# Side-chain replacements in a minibinder against a DUF3055 domain

The binder covered a largely hydrophobic stretch of β-sheet on a DUF3055 domain-containing protein from Bacillaceae. This surface included a strand bearing a tyrosine, a glycine–proline loop leading into that strand, and a flank rich in charged side chains.

Target sequence: MDIHFLSDVTEQAEVRYISMHTETRRYDVAVLTSPRLEEKNEVVFIDLQGPRYTKINKNHIEDSEYLAHAFNVNEYESDEIYEILNQILNN

Starting binder, 91 residues: GLSLDPDGILTVDTKGMTFEDMAAAFTEIRRAVAAGAKSVVFVWADGETSTVDSSGFEPEERPLFLVALGIIEPYILRRVERAEEAAAANQ

The predicted pose of the binder on its target:
Amino acid sequence: MDIHFLSDVTEQAEVRYISMHTETRRYDVAVLTSPRLEEKNEVVFIDLQGPRYTKINKNHIEDSEYLAHAFNVNEYESDEIYEILNQILNN
Amino acid sequence: GLSLDPDGILTVDTKGMTFEDMAAAFTEIRRAVAAGAKSVVFVWADGETSTVDSSGFEPEERPLFLVALGIIEPYILRRVERAEEAAAANQ
């Protein structure tokens, strides 16, 4: 078999699976990181219960409108998501 | 059924799918994503959707989009399986 490689790139990534309770509900999440994302101060946050995911710029997580838009939620829900992100990303 | 529109949105209608149907669909989903699909929308029988969106990913980040799809795949399969079991129990 003749194989012609046009590209061959290997990257490493880390996945954290976290289950937690807040005052309101249970979350099952995965956080995907890599050196490429870390260079941009970004992570991929995955809500396993939807499921859905979004790429988050950690510089903006304190902006409730940013999180509300990124997760398509209201400001009350975005405050809860901020608390989750802050605890997950600072551990 | 799978449907890819010109904007790169792959819609997956899950109604009536078995676990095996969805497992086979993931082969086609991965092919569509590798070919440039920008998001995958799973439509559930109740009209709810689960969306996996890569529109914020740079071209060099597309391998991470495929990793995220692999992370959510078992959760999608489990949801399909539960729907299949619920339908059988109501027969």
């Amino acid at each position: 078999m003749d194989i012609h490689f046009l590209s061959d790139v290997t990257e490493q990534a880390e996945v954290r699976y976290i289950s937690m309770h807040t005052e309101t509900r249970r979350y099952d999440v995965a956080v995907l990181t890599s050196p490429r994302l870390e260079e941009k101060n970004e992570v991929v946050f995955i809500d396993l219960q939807g499921p859905r995911y979004t790429k988050i710029n950690k510089n903006h997580i304190e902006d409730s409108e940013y999180l509300a838009h990124a997760f398509n939620v209201n400001e009350y829900e975005s405050d809860e998501i901020y608390e989750i992100l802050n605890q997950i990303l600072n551990n | 059924g799978l449907s890819l529109d010109p904007d790169g949105i792959l819609t997956v209608d899950t109604k009536g799918m078995t676990f095996e149907d969805m497992a086979a669909a993931f082969t086609e989903i991965r092919r569509a994503v590798a070919a440039g699909a920008k998001s995958v929308v799973f439509v559930w029988a109740d009209g709810e959707t689960s969306t996996v969106d890569s529109s914020g990913f740079e071209p060099e980040e597309r391998p991470l989009f495929l990793v995220a799809l692999g992370i959510i795949e078992p959760y999608i399969l489990r949801r399909v399986e539960r729907a299949e079991e619920a339908a059988a129990a109501n027969q």

The binder met this surface with strand 4, helix 2 and the loop between them. Its Val52, Phe57, Phe65 and Ala68 gathered around target Tyr53, while helix 2 ran from target Arg36 at one end to target Gly50 and Pro51 at the other. All structures and binding effects described here were computed rather than measured. Each trial was built on the running best and compared with it.

## Trial 1: V67K

The replacement V67K, in helix 2, was predicted to leave the stability of the complex about the same. Valine had rested against target Leu32, and lysine kept that contact while also reaching target Ala13. The hydrocarbon stem of lysine probably stood in for valine. The starting design remained the running best.

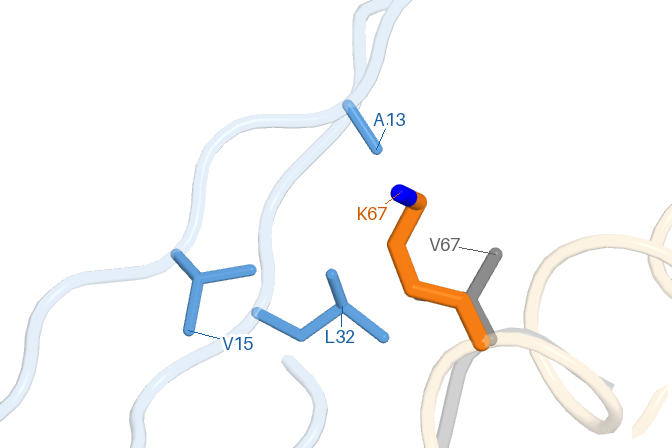
V67K, with the old side chain in gray, the new one in orange, and target Ala13, Val15 and Leu32 in blue. Here and below, any dashes link polar atoms that lie close in one sampled model; a bond that most other predictions lack is treated as absent in the text.

## Trial 2: F65V

F65V, also in helix 2, was predicted to stabilize the complex greatly. Both side chains touched target Tyr53, but with valine in place, binder Ile72 reached that tyrosine too. The phenyl ring may have crowded the site, so that removing it let the helix settle. Val65 was carried forward.

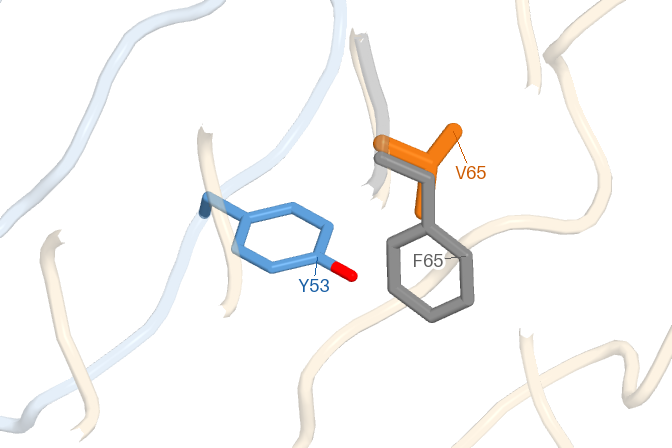
F65V beside target Tyr53.

## Trial 3: V52W/F57D/V65Y

Together, V52W/F57D/V65Y were expected to hurt binding severely. In strand 4, Trp52 kept valine's contact with target Tyr53 but not with Arg52. In the loop, Asp57 traded phenylalanine's packing against target Val44 and Lys55 for a salt bridge to that lysine, which lost its hydrogen bond to binder Gly56. Binder Tyr65 still met target Tyr53, but Ile72 no longer did. Renewed crowding and lost hydrophobic cover were both plausible causes, and the set was dropped.

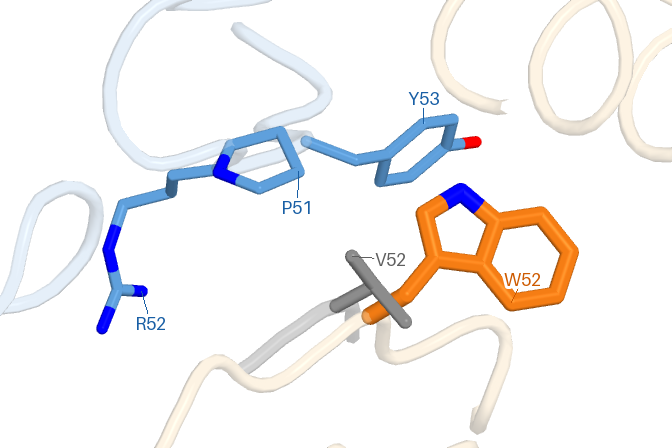
V52W with target Pro51, Arg52 and Tyr53.

## Trial 4: A68V

A68V was predicted to destabilize the complex. Alanine, midway along helix 2, had touched only target Tyr53, and valine added target Ile46. Although binder Asp53 gained a hydrogen bond to the tyrosine, binder Leu64 and Ile72 lost contact with target Ser34 and Tyr53, respectively. The branched side chain may have propped the helix away from the sheet. Ala68 stayed.

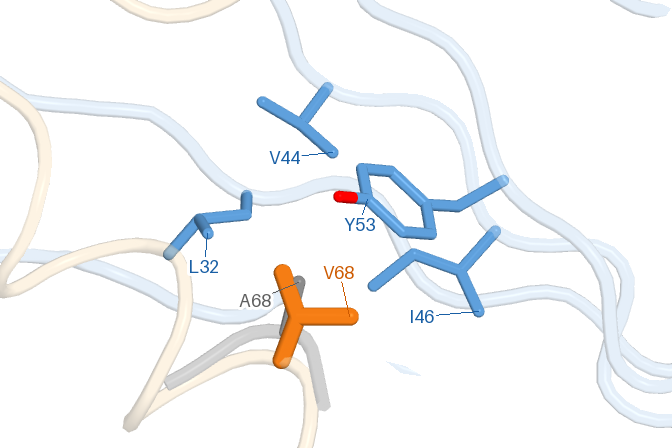
A68V among target Leu32, Val44, Ile46 and Tyr53.

## Trial 5: S54N

In the loop after strand 4, S54N was expected to help binding. Serine and asparagine each formed a hydrogen bond to target Tyr53, so the contacts did not explain the gain, although the longer amide might have offered better geometry. Asn54 joined Val65 in the running best.

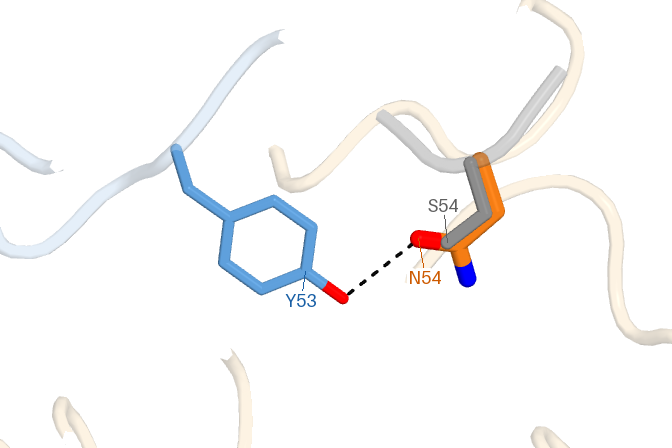
S54N next to target Tyr53.

## Trial 6: V52A/V65A/Y75V

The combination V52A/V65A/Y75V was predicted to stabilize the complex. Binder Ala52 kept contact with target Tyr53 but left Arg52, and Ala65 met the tyrosine through a backbone hydrogen bond instead of packing. Farther along helix 2, Val75 retained target Pro51 but gave up Leu48.

Meanwhile, binder Ser50 came against target Pro51, and binder Thr51 formed backbone-to-backbone hydrogen bonds with target Pro51 and Tyr53. Smaller side chains may have let the two strands pair more closely, though no single replacement could be credited. All three were carried forward.

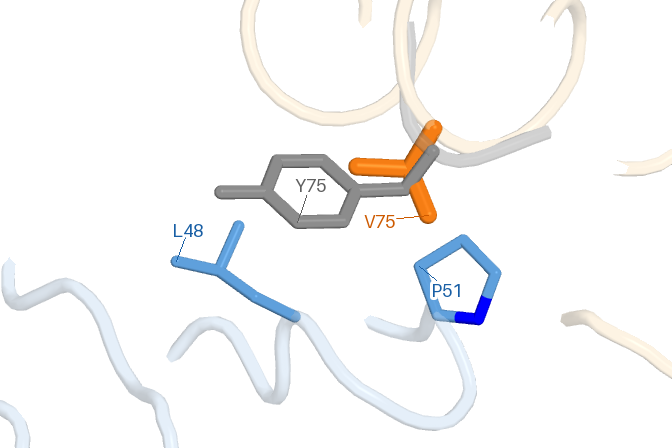
Y75V with target Leu48 and Pro51.

## Trial 7: S50A/E60D/E61D

S50A/E60D/E61D was expected neither to help nor to hurt. In strand 4, Ala50 lost serine's hydrogen bond to target Gly50. Early in helix 2, both glutamates had lain against target Arg36; Asp60 instead made a backbone hydrogen bond to it, and Asp61 a salt bridge, while keeping those to target Lys40 and Lys55. These polar exchanges brought no net advantage and were not kept.

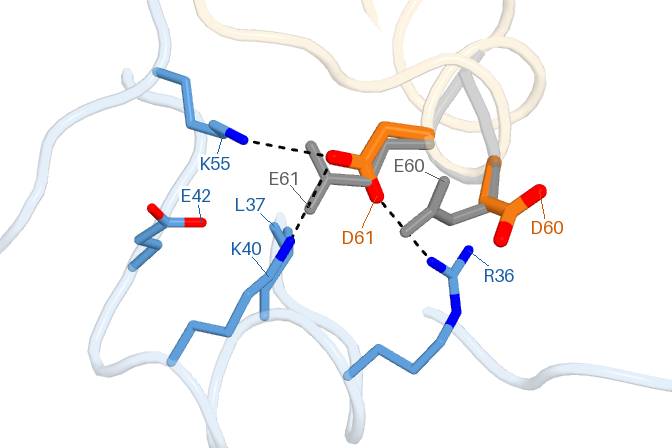
E60D and E61D with target Arg36, Leu37, Lys40, Glu42 and Lys55.

## Trial 8: S50A

On its own, S50A made little difference to predicted stability. Alanine still touched target Pro51 but had no hydroxyl to offer the backbone of Gly50, and binder Asp53 gained a salt bridge to target Arg52. The lost hydrogen bond was presumably either minor or compensated. Ser50 was retained.

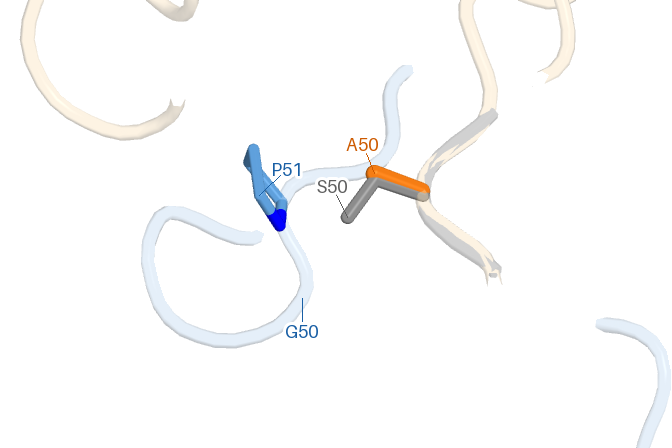
S50A beside target Gly50 and Pro51.

## Trial 9: D53Y/A65T/A68L

With D53Y/A65T/A68L, the complex was predicted to be strongly destabilized. The binder's new Tyr53 preserved the strand pairing but lost aspartate's hydrogen bond to target Thr54, while Thr65 kept alanine's backbone bond. Binder Leu68 reached beyond target Tyr53 to Leu32, Val44 and Ile46, yet its helix neighbors Leu64 and Val67 lost target Ser34 and Leu32. The resemblance to A68V suggested overfilling at position 68, without clearing the other replacements. None was kept.

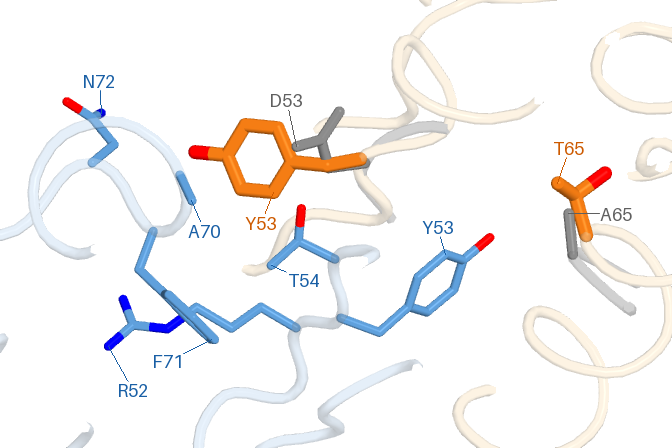
D53Y and A65T with target Arg52, Tyr53, Thr54, Ala70, Phe71 and Asn72.

## Trial 10: S50E

The predicted effect of S50E was about neutral. Glutamate lay against target Gly50, giving up serine's hydrogen bond there and its contact with Pro51. Binder Thr51 also lost its backbone bond to that proline, which suggested that this end of the strand pairing could loosen at little cost. The running best was unchanged.

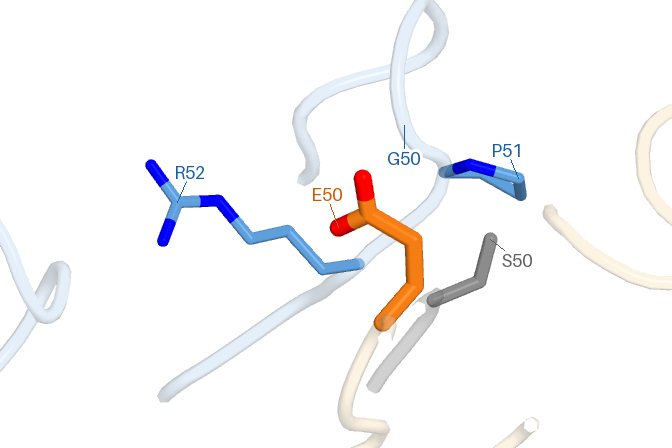
S50E near target Gly50, Pro51 and Arg52.

## Trial 11: E60D

E60D alone was expected to leave binding much as it was. Like glutamate, aspartate touched target Arg36, and it added a salt bridge and a backbone hydrogen bond to that residue. Ion pairs at the rim of an interface often yield little because water competes for both partners, which may have applied here. Glu60 stayed.

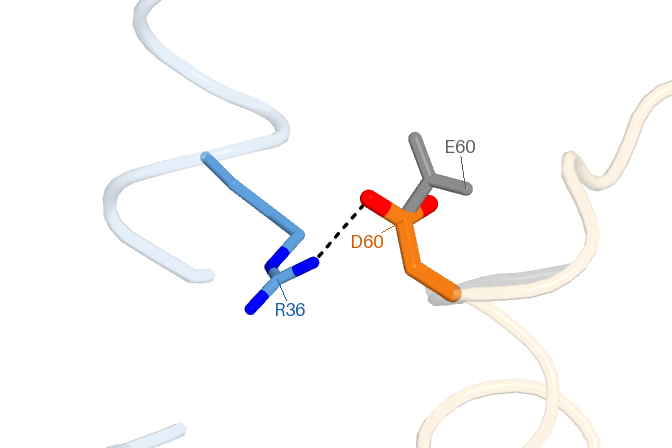
E60D beside target Arg36.

## Trial 12: E60R

Reversing the charge with E60R was predicted neither to stabilize nor to destabilize the complex. Arginine maintained the contact with target Arg36 despite their like charges, and binder Glu58 gained a salt bridge to target Lys40. With glutamate, aspartate and arginine faring alike, charge at position 60 appeared unimportant. The replacement was not adopted.

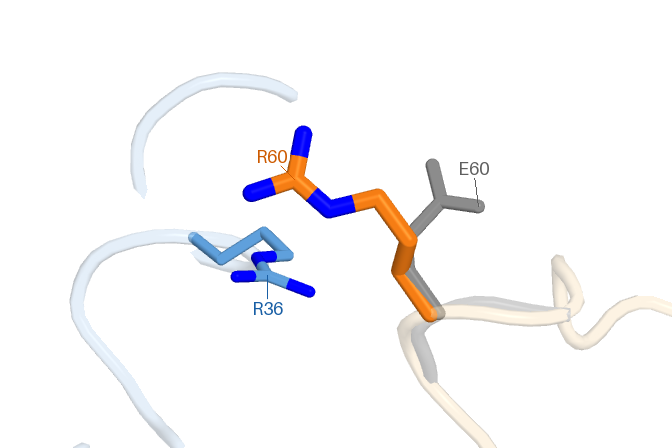
E60R beside target Arg36.

## Trial 13: F57Y/I72W/R79H

F57Y/I72W/R79H was expected to hurt binding greatly. In the loop, Tyr57 kept target Lys55 but lost phenylalanine's contacts with Val44 and Tyr53. In helix 2, Trp72 spread beyond target Pro51 and Tyr53 to Ile46 and Arg52, and hydrogen-bonded to the backbone of Asp47. Binder His79 made no lasting contact, whereas arginine had bonded to target Gly50.

Binder Ser50 and Ala65 also lost their hydrogen bonds to the target. The bulky indole may have displaced its neighbors, but its effect was not isolated. The set was discarded.

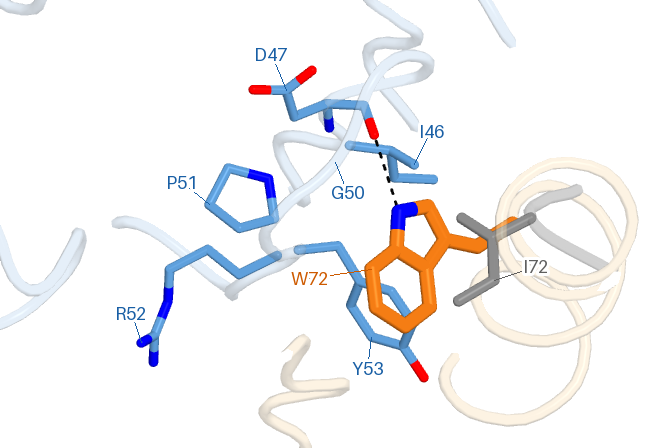
I72W among target Ile46, Asp47, Gly50, Pro51, Arg52 and Tyr53.

## Trial 14: A65I

Predicted stability changed little with A65I. Isoleucine only grazed target Tyr53, without alanine's backbone hydrogen bond, and binder Asn54 and Phe57 stopped packing against that ring. Binder Leu64, however, gained target Leu32. Position 65 thus seemed to accept a larger aliphatic group, although phenylalanine had been costly. Ala65 remained.

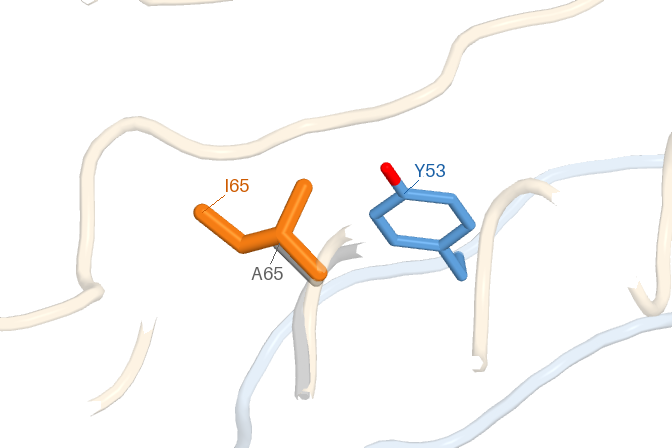
A65I next to target Tyr53.

## Trial 15: D53S/L64K/L69I

The replacements D53S/L64K/L69I were predicted to destabilize the complex. Binder Ser53 kept its backbone pairing but lost the hydrogen bond to target Thr54, and binder Thr51 lost its bond to target Pro51. In helix 2, Lys64 preserved leucine's contacts with target Ser34 and Leu37 and added a salt bridge to Glu11, while Ile69 met target Tyr53 more fully than leucine had. Weaker strand bonding or partial burial of the lysine could have outweighed these gains. The running best stood.

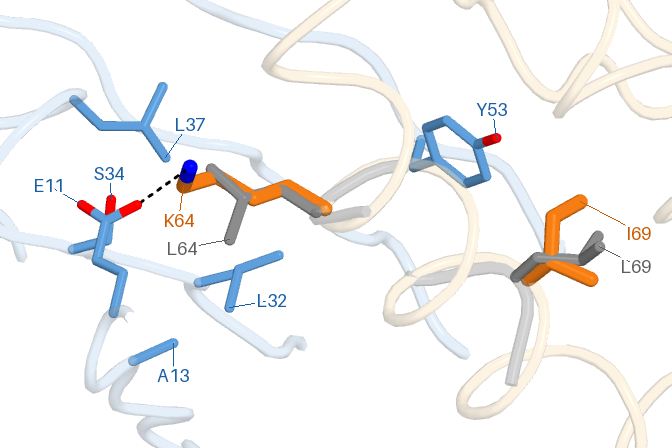
L64K and L69I with target Glu11, Ala13, Leu32, Ser34, Leu37 and Tyr53.

## Trial 16: A52T/N54Y/I72L

For A52T/N54Y/I72L, the prediction was a large destabilization. Binder Thr52 and Tyr54 engaged target Tyr53 as their predecessors had, and Leu72 added target Ile46, Leu48 and Arg52 to isoleucine's contacts. However, binder Thr51 and Asp53 lost their backbone pairing with the target strand. Extra side-chain packing apparently could not make up for this, whichever replacement was responsible. None was carried forward.

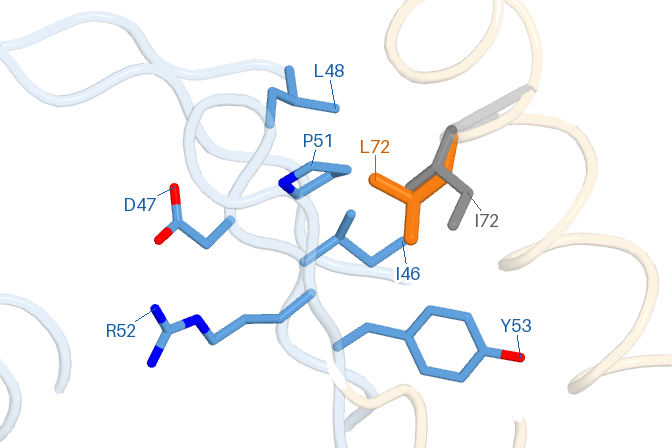
I72L among target Ile46, Asp47, Leu48, Pro51, Arg52 and Tyr53.

## Trial 17: S50T

S50T was expected to have little effect on binding. Serine had hydrogen-bonded to the backbone of target Gly50 and leaned on Pro51, and threonine reversed those roles. As with S50E, binder Thr51 lost its backbone bond to the proline without evident penalty. Ser50 stayed in place.

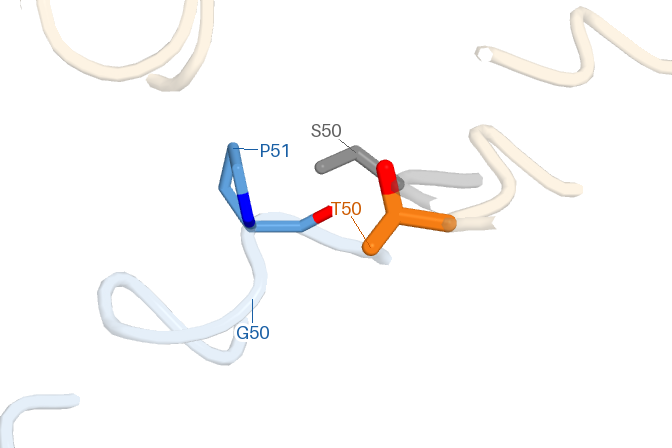
S50T with target Gly50 and Pro51.

## Trial 18: D53I/E61Y/A65Y

D53I/E61Y/A65Y was predicted to destabilize the complex severely. Binder Ile53 kept the strand pairing but lost the hydrogen bond to target Thr54. Binder Tyr61 hydrogen-bonded to target Lys40 and Glu42 but could not form glutamate's salt bridges to Lys40 and Lys55.

Although binder Tyr65 kept the backbone bond to target Tyr53, the binder's loop suffered: Gly56 lost target Lys55, and Phe57 lost target Val44 and Tyr53. Lost charge pairing and aromatic crowding may both have contributed. The set was rejected.

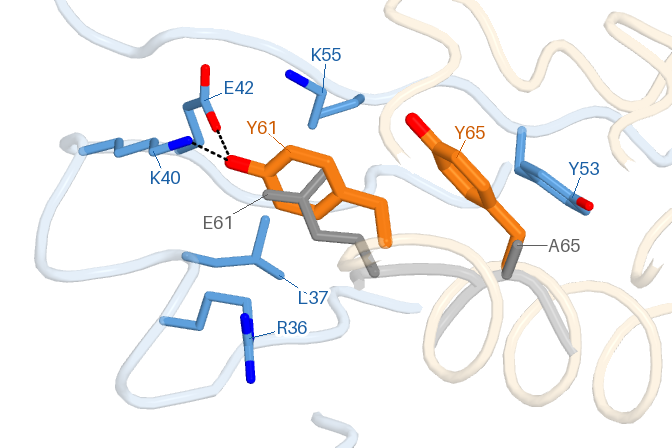
E61Y and A65Y with target Arg36, Leu37, Lys40, Glu42, Tyr53 and Lys55.

## The resulting design: V52A/S54N/F65A/Y75V

The overall best was the design from trial 6, which was predicted to form a far more stable complex than the starting binder, with a confidently modelled interface.

Final sequence: GLSLDPDGILTVDTKGMTFEDMAAAFTEIRRAVAAGAKSVVFVWADGETSTADNSGFEPEERPLALVALGIIEPVILRRVERAEEAAAANQ

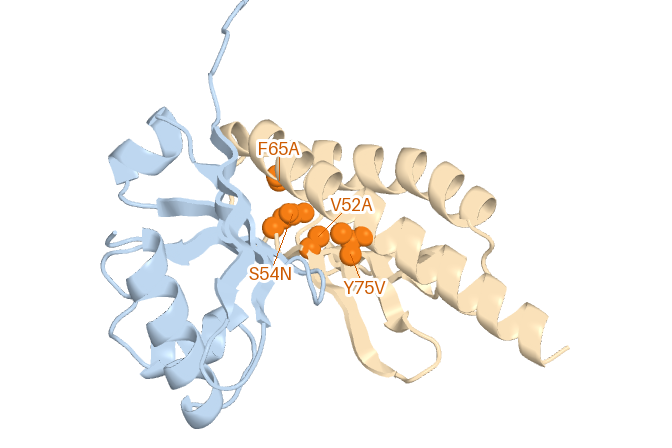
The whole final complex, with the target in pale blue, the binder in pale orange and the side chains that differ from the start as orange spheres.

## What this target wants from a binder

The predictions favored a binder that paired with the target strand through the backbones of Thr51 and Asp53 and surrounded target Tyr53 without crowding it. On the binder, single replacements supported a nonaromatic side chain at position 65, alanine at 68 and asparagine at 54. Small residues at 52 and 75 were favored as part of a combination.

The best design also retained hydrophobic Phe57, Leu64 and Ile72, the hydrogen bond from Asp53 to target Thr54, that from Arg79 to target Gly50, and acidic Glu61 facing target Lys40 and Lys55. These were altered only in groups, so their individual worth remained uncertain, and the packing residues Ile71 and Ile76 were never varied. Binder positions 50, 60 and 67 tolerated every replacement tried alone.

Above all, the predictions argued against an aromatic ring at binder position 65, added bulk at 68, and combinations that undid the strand pairing or drew position 57 off target Val44. A side chain that touched more of the target often came with a poorer predicted complex when its neighbors lost their own contacts.